The target was a bacterial hydrolase.

Target sequence: MSTALIIVDIQNDYFKNGRMELVNPDKAATNAAKVLDWFRQNNKENIFHVQHIAADPALGFFLPDTKGAEIHETVQPLENEIMIIKHFPNSFLETDLESKLKEKGITKVIVVGMMTHMCIDATVRAAVDLGYETTLIEDACATRDMSYEGKTVTAEQVHYAFVSALNGMYCDVKSTEDFLQQN

Starting minibinder sequence: TEMRALEREHDREHVAAGSREDAIVVSQRKLPKTQALLAKLEAQGDGKPQTELDIRRIREAIRNAHMFMQ

Co-folded model of the target and the binder:
Amino acid sequence: MSTALIIVDIQNDYFKNGRMELVNPDKAATNAAKVLDWFRQNNKENIFHVQHIAADPALGFFLPDTKGAEIHETVQPLENEIMIIKHFPNSFLETDLESKLKEKGITKVIVVGMMTHMCIDATVRAAVDLGYETTLIEDACATRDMSYEGKTVTAEQVHYAFVSALNGMYCDVKSTEDFLQQN
Amino acid sequence: TEMRALEREHDREHVAAGSREDAIVVSQRKLPKTQALLAKLEAQGDGKPQTELDIRRIREAIRNAHMFMQ
């Protein structure tokens, strides 16, 4: 069984001084780096970095050729690791992610990254719908406070609402520690 | 096109912004121009494929600007 790591949108605009700073992005990135280090030691051919680049400048962040769009140093890609550029939350939409996964015979994916409620949610659901056995490392994900018509939901509540919705029906949810102990 | 010129102006000004606060000001200033262009194209109603594409792109730009400023 061939397993890949998919690192979604761990990019500078989600961090301090970025244009869309999240809640506790550094903790999530540190955990993502631990999973990445495990893959570099045990499965280095199957590491995929997904980078979001805004197709429309009105998005306001992840703009082309900006520091904000660069992948954060905690998960800095190595030359032999695969880069996927996306323009939508779903990492498979209009990208070569699936074709590259198929080329390598991948049947299982491990997902880390940002934002829990947006690109992570969309990518996990898409991966499962495409037939991949999917594991989400929840403490390697981060998000932000959200609101609707004056009703605010904290980043923590957003995070666990989306994680709990995915857990079981869609994918297996693990902590970074559980992943590392089980492998 | 007028749409592409607006997109290029947005890109230059957002890239030049030094902070989120400055970038929000850019979005706040540009949003009325984008909304005015949408209204103009919708009123034109000429049925041309390029006009329909421009309308779709502008609606996406308005949604993105609102999300960013949130």

All structures and effects on binding were computed from predictions of the interface, and none was measured.

## Step 1: position 68

Binder position 68, in helix 3, was changed from F to L. The phenylalanine had rested against target R19, L59 and G60. The model indicated impaired binding, and the starting design was retained. The variant could not be placed reliably on the target, possibly because this patch needs a broader, flatter side chain.

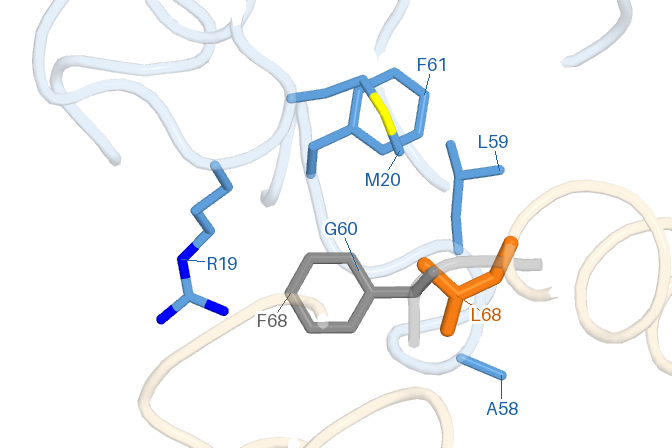
F to L at binder position 68, with the old side chain in gray, the new one in orange, and target residues including R19, L59 and G60 in blue. Only one of the repeated predictions is pictured each time, with dashes for its possible hydrogen bonds; the discussion ignores those that don't recur across predictions.

## Step 2: positions 17 and 23

This step combined A to Y at loop position 17 with A to W at position 23, in helix 2. Binder A17 had made a backbone hydrogen bond to target R19, and binder A23 had packed against the same arginine. The pair probably impaired binding and was dropped. No dependable bound structure emerged. The rings may have crowded target R19, but their effects could not be separated.

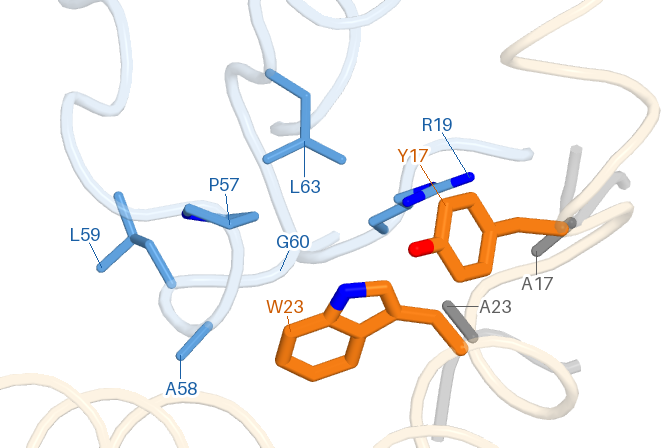
A to Y at position 17 and A to W at position 23, overlaid on the earlier pose near target R19, G60 and L63.

## Step 3: position 23

A to Y at position 23 replaced only the alanine lying against target R19. The variant was predicted to bind less strongly than the starting design, which remained the best design so far. Its placement was uncertain, suggesting too little room there for an aromatic ring.

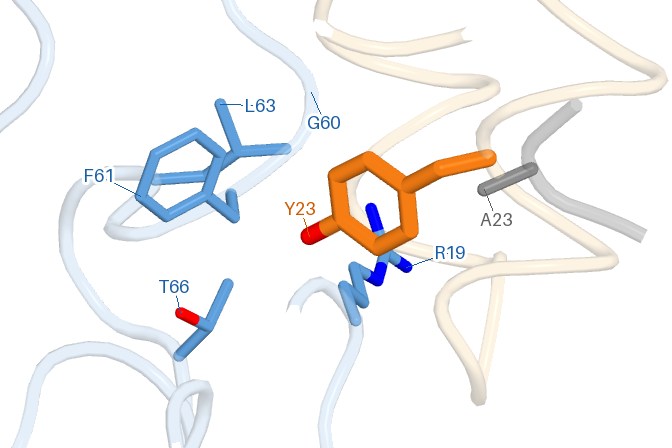
A to Y at position 23, overlaid on the earlier pose near target R19, G60 and F61.

## Step 4: position 11

D to Y at position 11, in helix 1, replaced an aspartate that touched target P57. The result was a large gain in predicted affinity, and the change was carried forward. Binder Y11 packed against target P57 and P64 and hydrogen-bonded to the P64 backbone. Binder E7 also came against target P57, close to the like-charged target D56. Aromatic rings stack well on prolines, which, together with the new hydrogen bond, probably explained the gain.

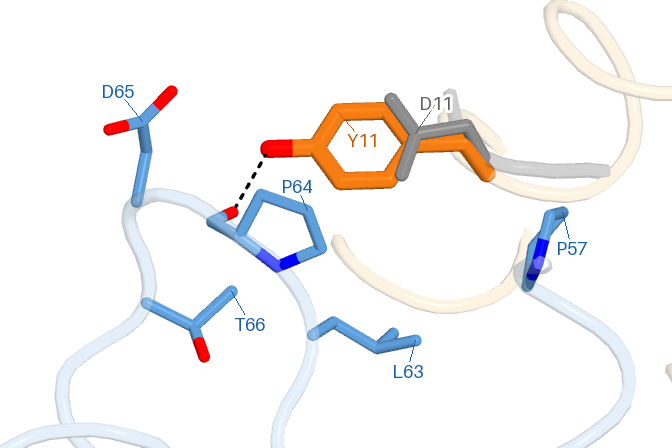
D to Y at position 11, with target P57, L63 and P64.

## Step 5: position 23

A to K at position 23 put a long, positive side chain in place of the alanine beside target R19. This pushed predicted binding sharply downward, and the change was discarded. The model found no reliable arrangement for the complex. Bulk was again a likely cause, perhaps compounded by repulsion between lysine and the target arginine.

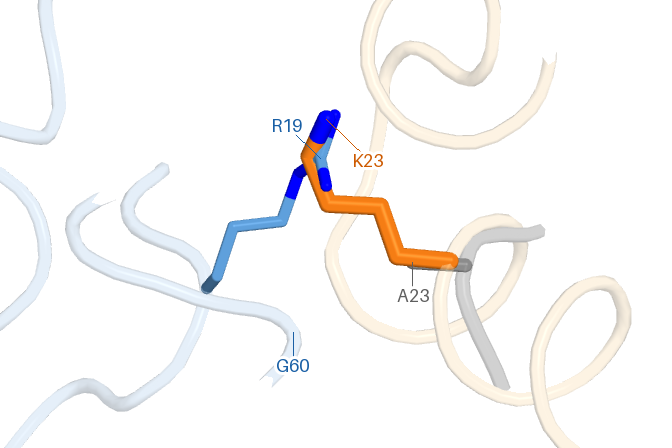
A to K at position 23, overlaid on the earlier pose near target R19 and G60.

## Step 6: positions 4 and 67

R to D at position 4 was paired with M to F at position 67. Binder R4 had no consistent target contact, while M67, in helix 3, lay against target F61. In the model, the pair seemed to help binding, and both changes were kept. Binder D4 made no lasting contact either, whereas F67 reached target M118 as well as F61. Wider hydrophobic packing was a plausible reason, although neither change was tested alone.

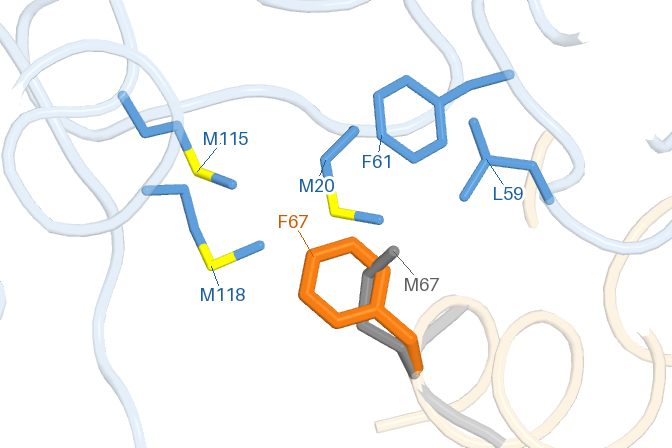
M to F at position 67, with target M20, F61 and M118.

## Step 7: position 28

Q to R at position 28, in helix 2, replaced a residue with no stable target contact. Computed binding was essentially unaltered, and the glutamine stayed. The arginine did not engage the target either, so its charge was probably too distant to matter.

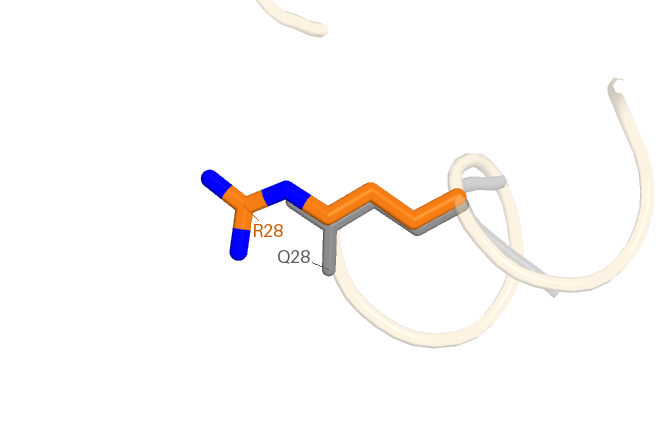
Q to R at position 28, with no target residue near enough to be drawn.

## Step 8: position 20

Position 20, in helix 2, was changed from R to E. Binder R20 had packed against target R19 and hydrogen-bonded to its backbone, while sitting near the positive target R144. The change probably weakened binding and was not kept. Binder E20 formed a salt bridge with target R144 and still touched R19, but the hydrogen bond disappeared, as did the contact between binder A23 and target R19. Pairing the charges apparently did not make up for a poorer fit around that residue.

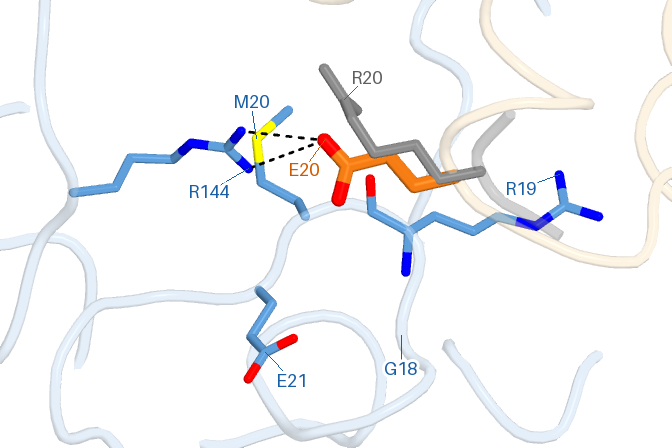
R to E at position 20, with target G18, R19 and R144.

## Step 9: position 20

R to M at position 20 exchanged the same arginine, bonded to the target R19 backbone, for an uncharged chain. The variant was expected to bind less strongly than the best design so far and was set aside. The methionine packed against target R19 without the hydrogen bond, and binder F68 lost a contact with target F61. A long, nonpolar chain thus appeared insufficient, even with the like charge near target R144 removed.

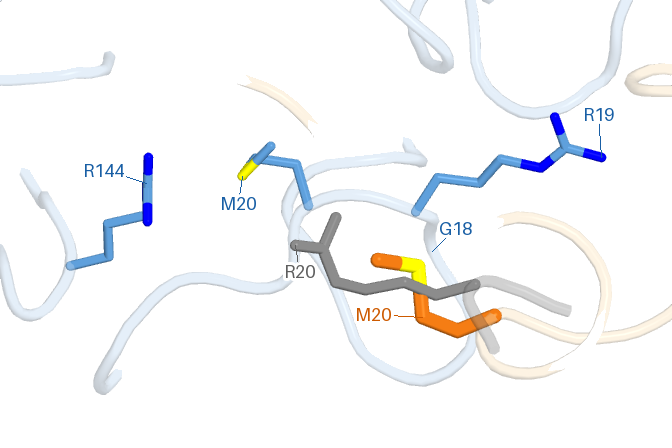
R to M at position 20, with target G18, R19 and R144.

## Step 10: positions 23 and 68

A to L at position 23 accompanied F to W at position 68. Binder A23 had touched target R19, and binder F68 had covered target R19, L59, G60 and F61. The variant showed a large loss in predicted affinity and was rejected.

Binder L23 touched target R19 and G60. Binder W68 traded target R19 for M20 and hydrogen-bonded to the backbones of target A58 and L59. Elsewhere, binder H14 shifted from target L63 to A58, and binder V15 gained a hydrogen bond to target R19 while binder R20 lost its own. The larger side chains may have displaced their neighbors, but neither could be blamed individually.

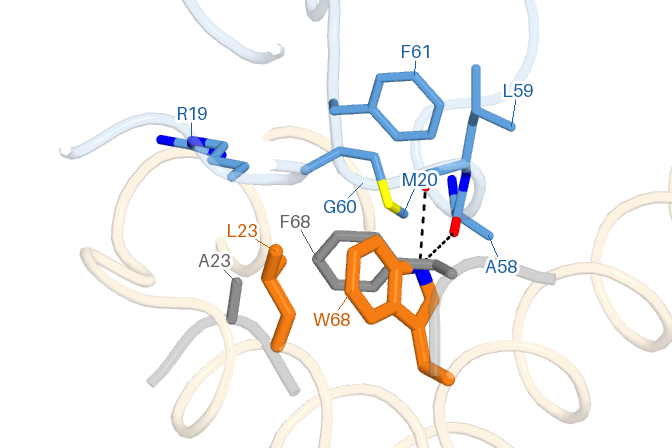
A to L at position 23 and F to W at position 68, with target R19, M20 and A58 through F61.

## Step 11: position 68

F to S at position 68 removed the ring spanning target R19 and L59 through F61. Modelled binding moved downward, so the phenylalanine was retained. Binder S68 made only a hydrogen bond to the target L59 backbone. Binder H14 left target L63, binder V15 bonded to target R19, and binder R20 exchanged its bond to that residue for contacts with target G18 and M20. As with leucine, the missing aromatic surface was the likely cause.

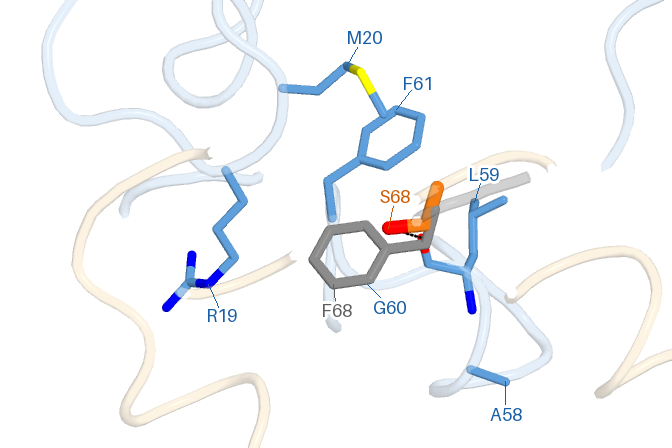
F to S at position 68, with target R19, L59, G60 and F61.

## Step 12: position 10

H to I at position 10, in helix 1, replaced a histidine that by then touched target P57 and A58. The change seemed to help predicted binding and joined the best design so far. Binder I10 touched only target P57, and binder E60 now lay near the like-charged target D56. These contacts did not clearly explain the gain, though a nonpolar side chain may suit the proline better.

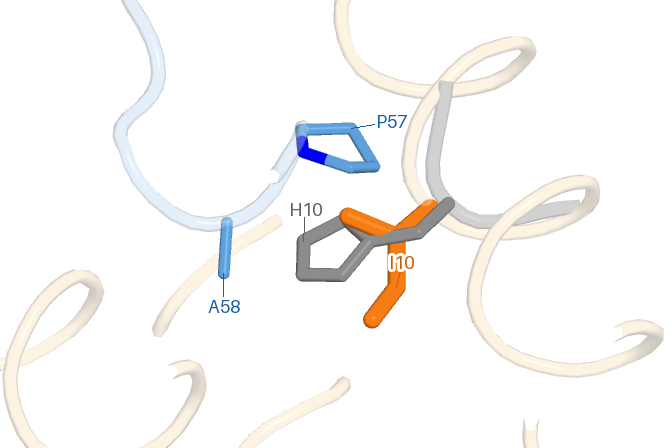
H to I at position 10, with target P57 and A58.

## Step 13: position 60

E to L at position 60, in helix 3, removed the negative charge near target D56. The model returned about the same binding, and the change was not adopted. Binder L60 only grazed the aspartate, suggesting that neither repulsion nor packing counted for much here.

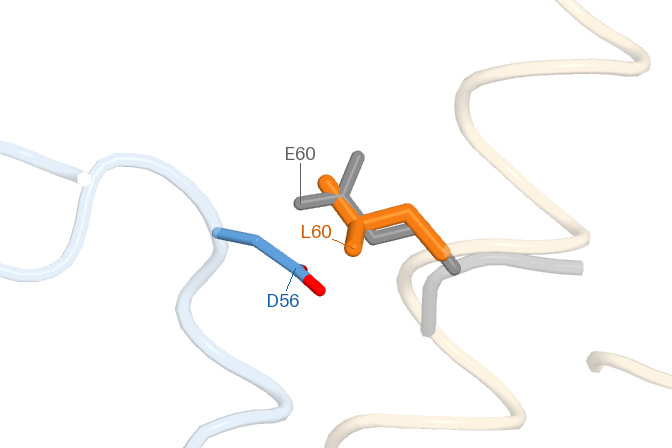
E to L at position 60, with target D56.

## Step 14: position 14

Position 14, in helix 1, was changed from H to L. The histidine had contacted target G60 and L63 and bonded through its backbone to target R19. The change probably made little difference to binding, and the histidine stayed. Leucine preserved only the backbone bond, while binder F68 lost contact with target F61 and binder E60 moved away from target D56. The histidine's packing therefore appeared dispensable.

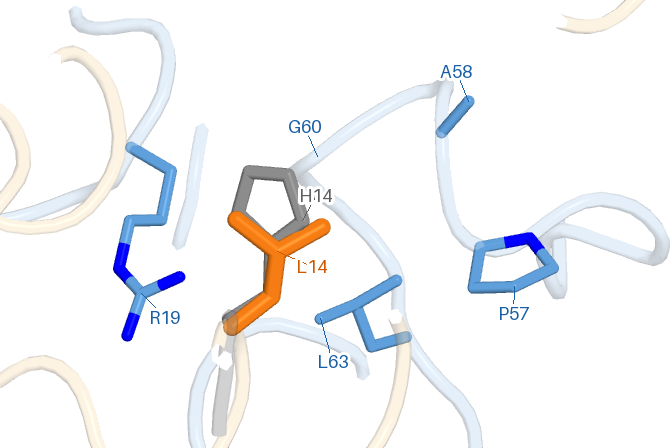
H to L at position 14, with target R19, G60 and L63.

## Step 15: position 20

R to H at position 20 shortened the side chain that held target R19 and lay near target R144. The variant was predicted to bind far less strongly than the best design so far and was dropped. Histidine kept both the packing and the hydrogen bond, and binder F67 gained a contact with target L59. However, binder A17 and A23 lost their contacts with target R19, and binder Q70 lost its backbone bond to target R144. The hydrogen bond alone thus seemed insufficient, and arginine's reach may let it form without disturbing other contacts.

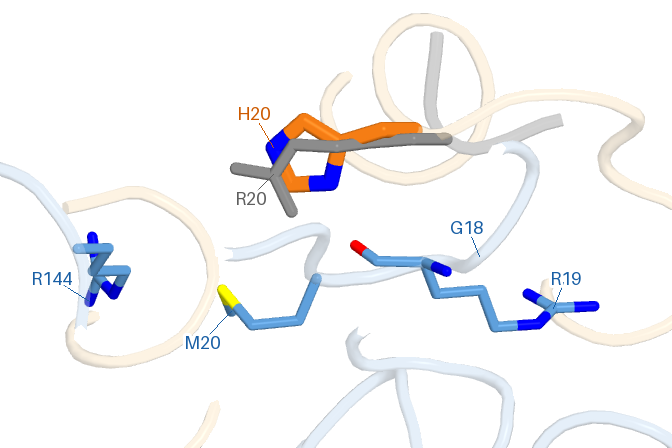
R to H at position 20, with target G18, R19 and R144.

## Step 16: positions 20 and 67

R to M at position 20 was combined with F to L at position 67. Binder R20 had gripped target R19, and binder F67 had nestled against target M20, F61 and M118. Predicted affinity fell steeply, and neither change was kept. The new methionine touched target R19 without hydrogen bonding, binder A23 lost its contact there, and binder L67 merely brushed target L59. The methionine alone had cost less in an earlier background, suggesting that losing the ring added to the damage.

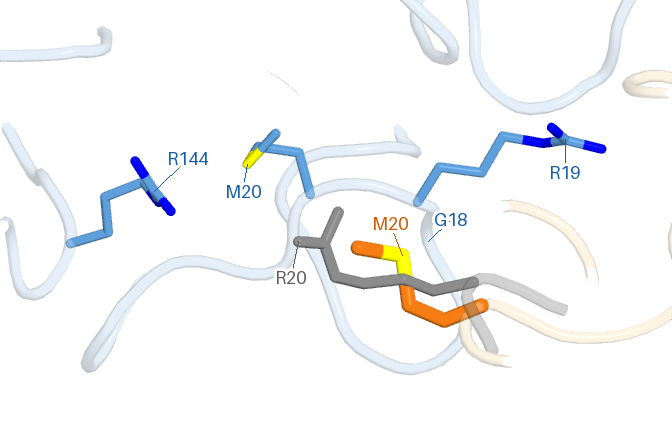
R to M at position 20, with target G18, R19, M20 and R144.

## The best design and what the target favors

The best design overall came from step 12 and was predicted to bind far better than the start. It carried R to D at position 4, H to I at position 10, D to Y at position 11 and M to F at position 67, and its interface was modelled with confidence.

Final sequence: TEMDALEREIYREHVAAGSREDAIVVSQRKLPKTQALLAKLEAQGDGKPQTELDIRRIREAIRNAHFFMQ

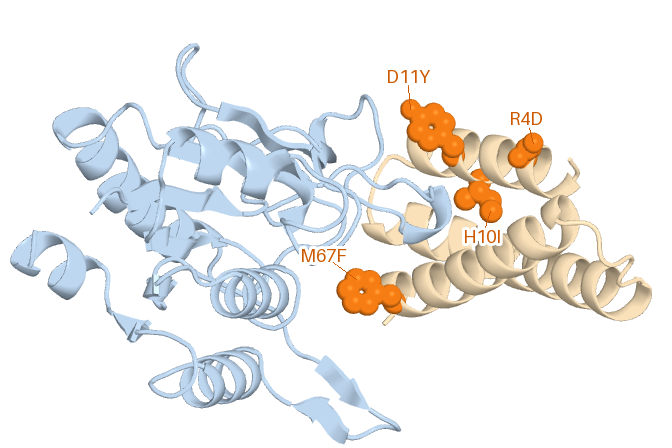
The whole final complex, with the target in pale blue, the binder in pale orange, and side chains that differ from the start as orange spheres.

The predictions favored aromatic and nonpolar side chains on two target patches. At the prolines, they preferred binder Y11 against target P57 and P64, with I10 alongside. At the patch around target M20, L59, F61 and M118, they preferred phenylalanine at binder position 68 and probably at 67, which was only changed in pairs. Binder N64 hydrogen-bonded to target D56 in both the starting and final designs but was never varied.

Around target R19, the predictions favored a long hydrogen-bond donor, arginine, at binder position 20 and a small alanine at 23, with backbone bonds from positions 14 and 17. The changes tried at 14, 28 and 60 mattered little. The predictions argued against enlarging position 23, shrinking the rings at 67 and 68, or giving up binder R20 merely to relieve a nearby like charge.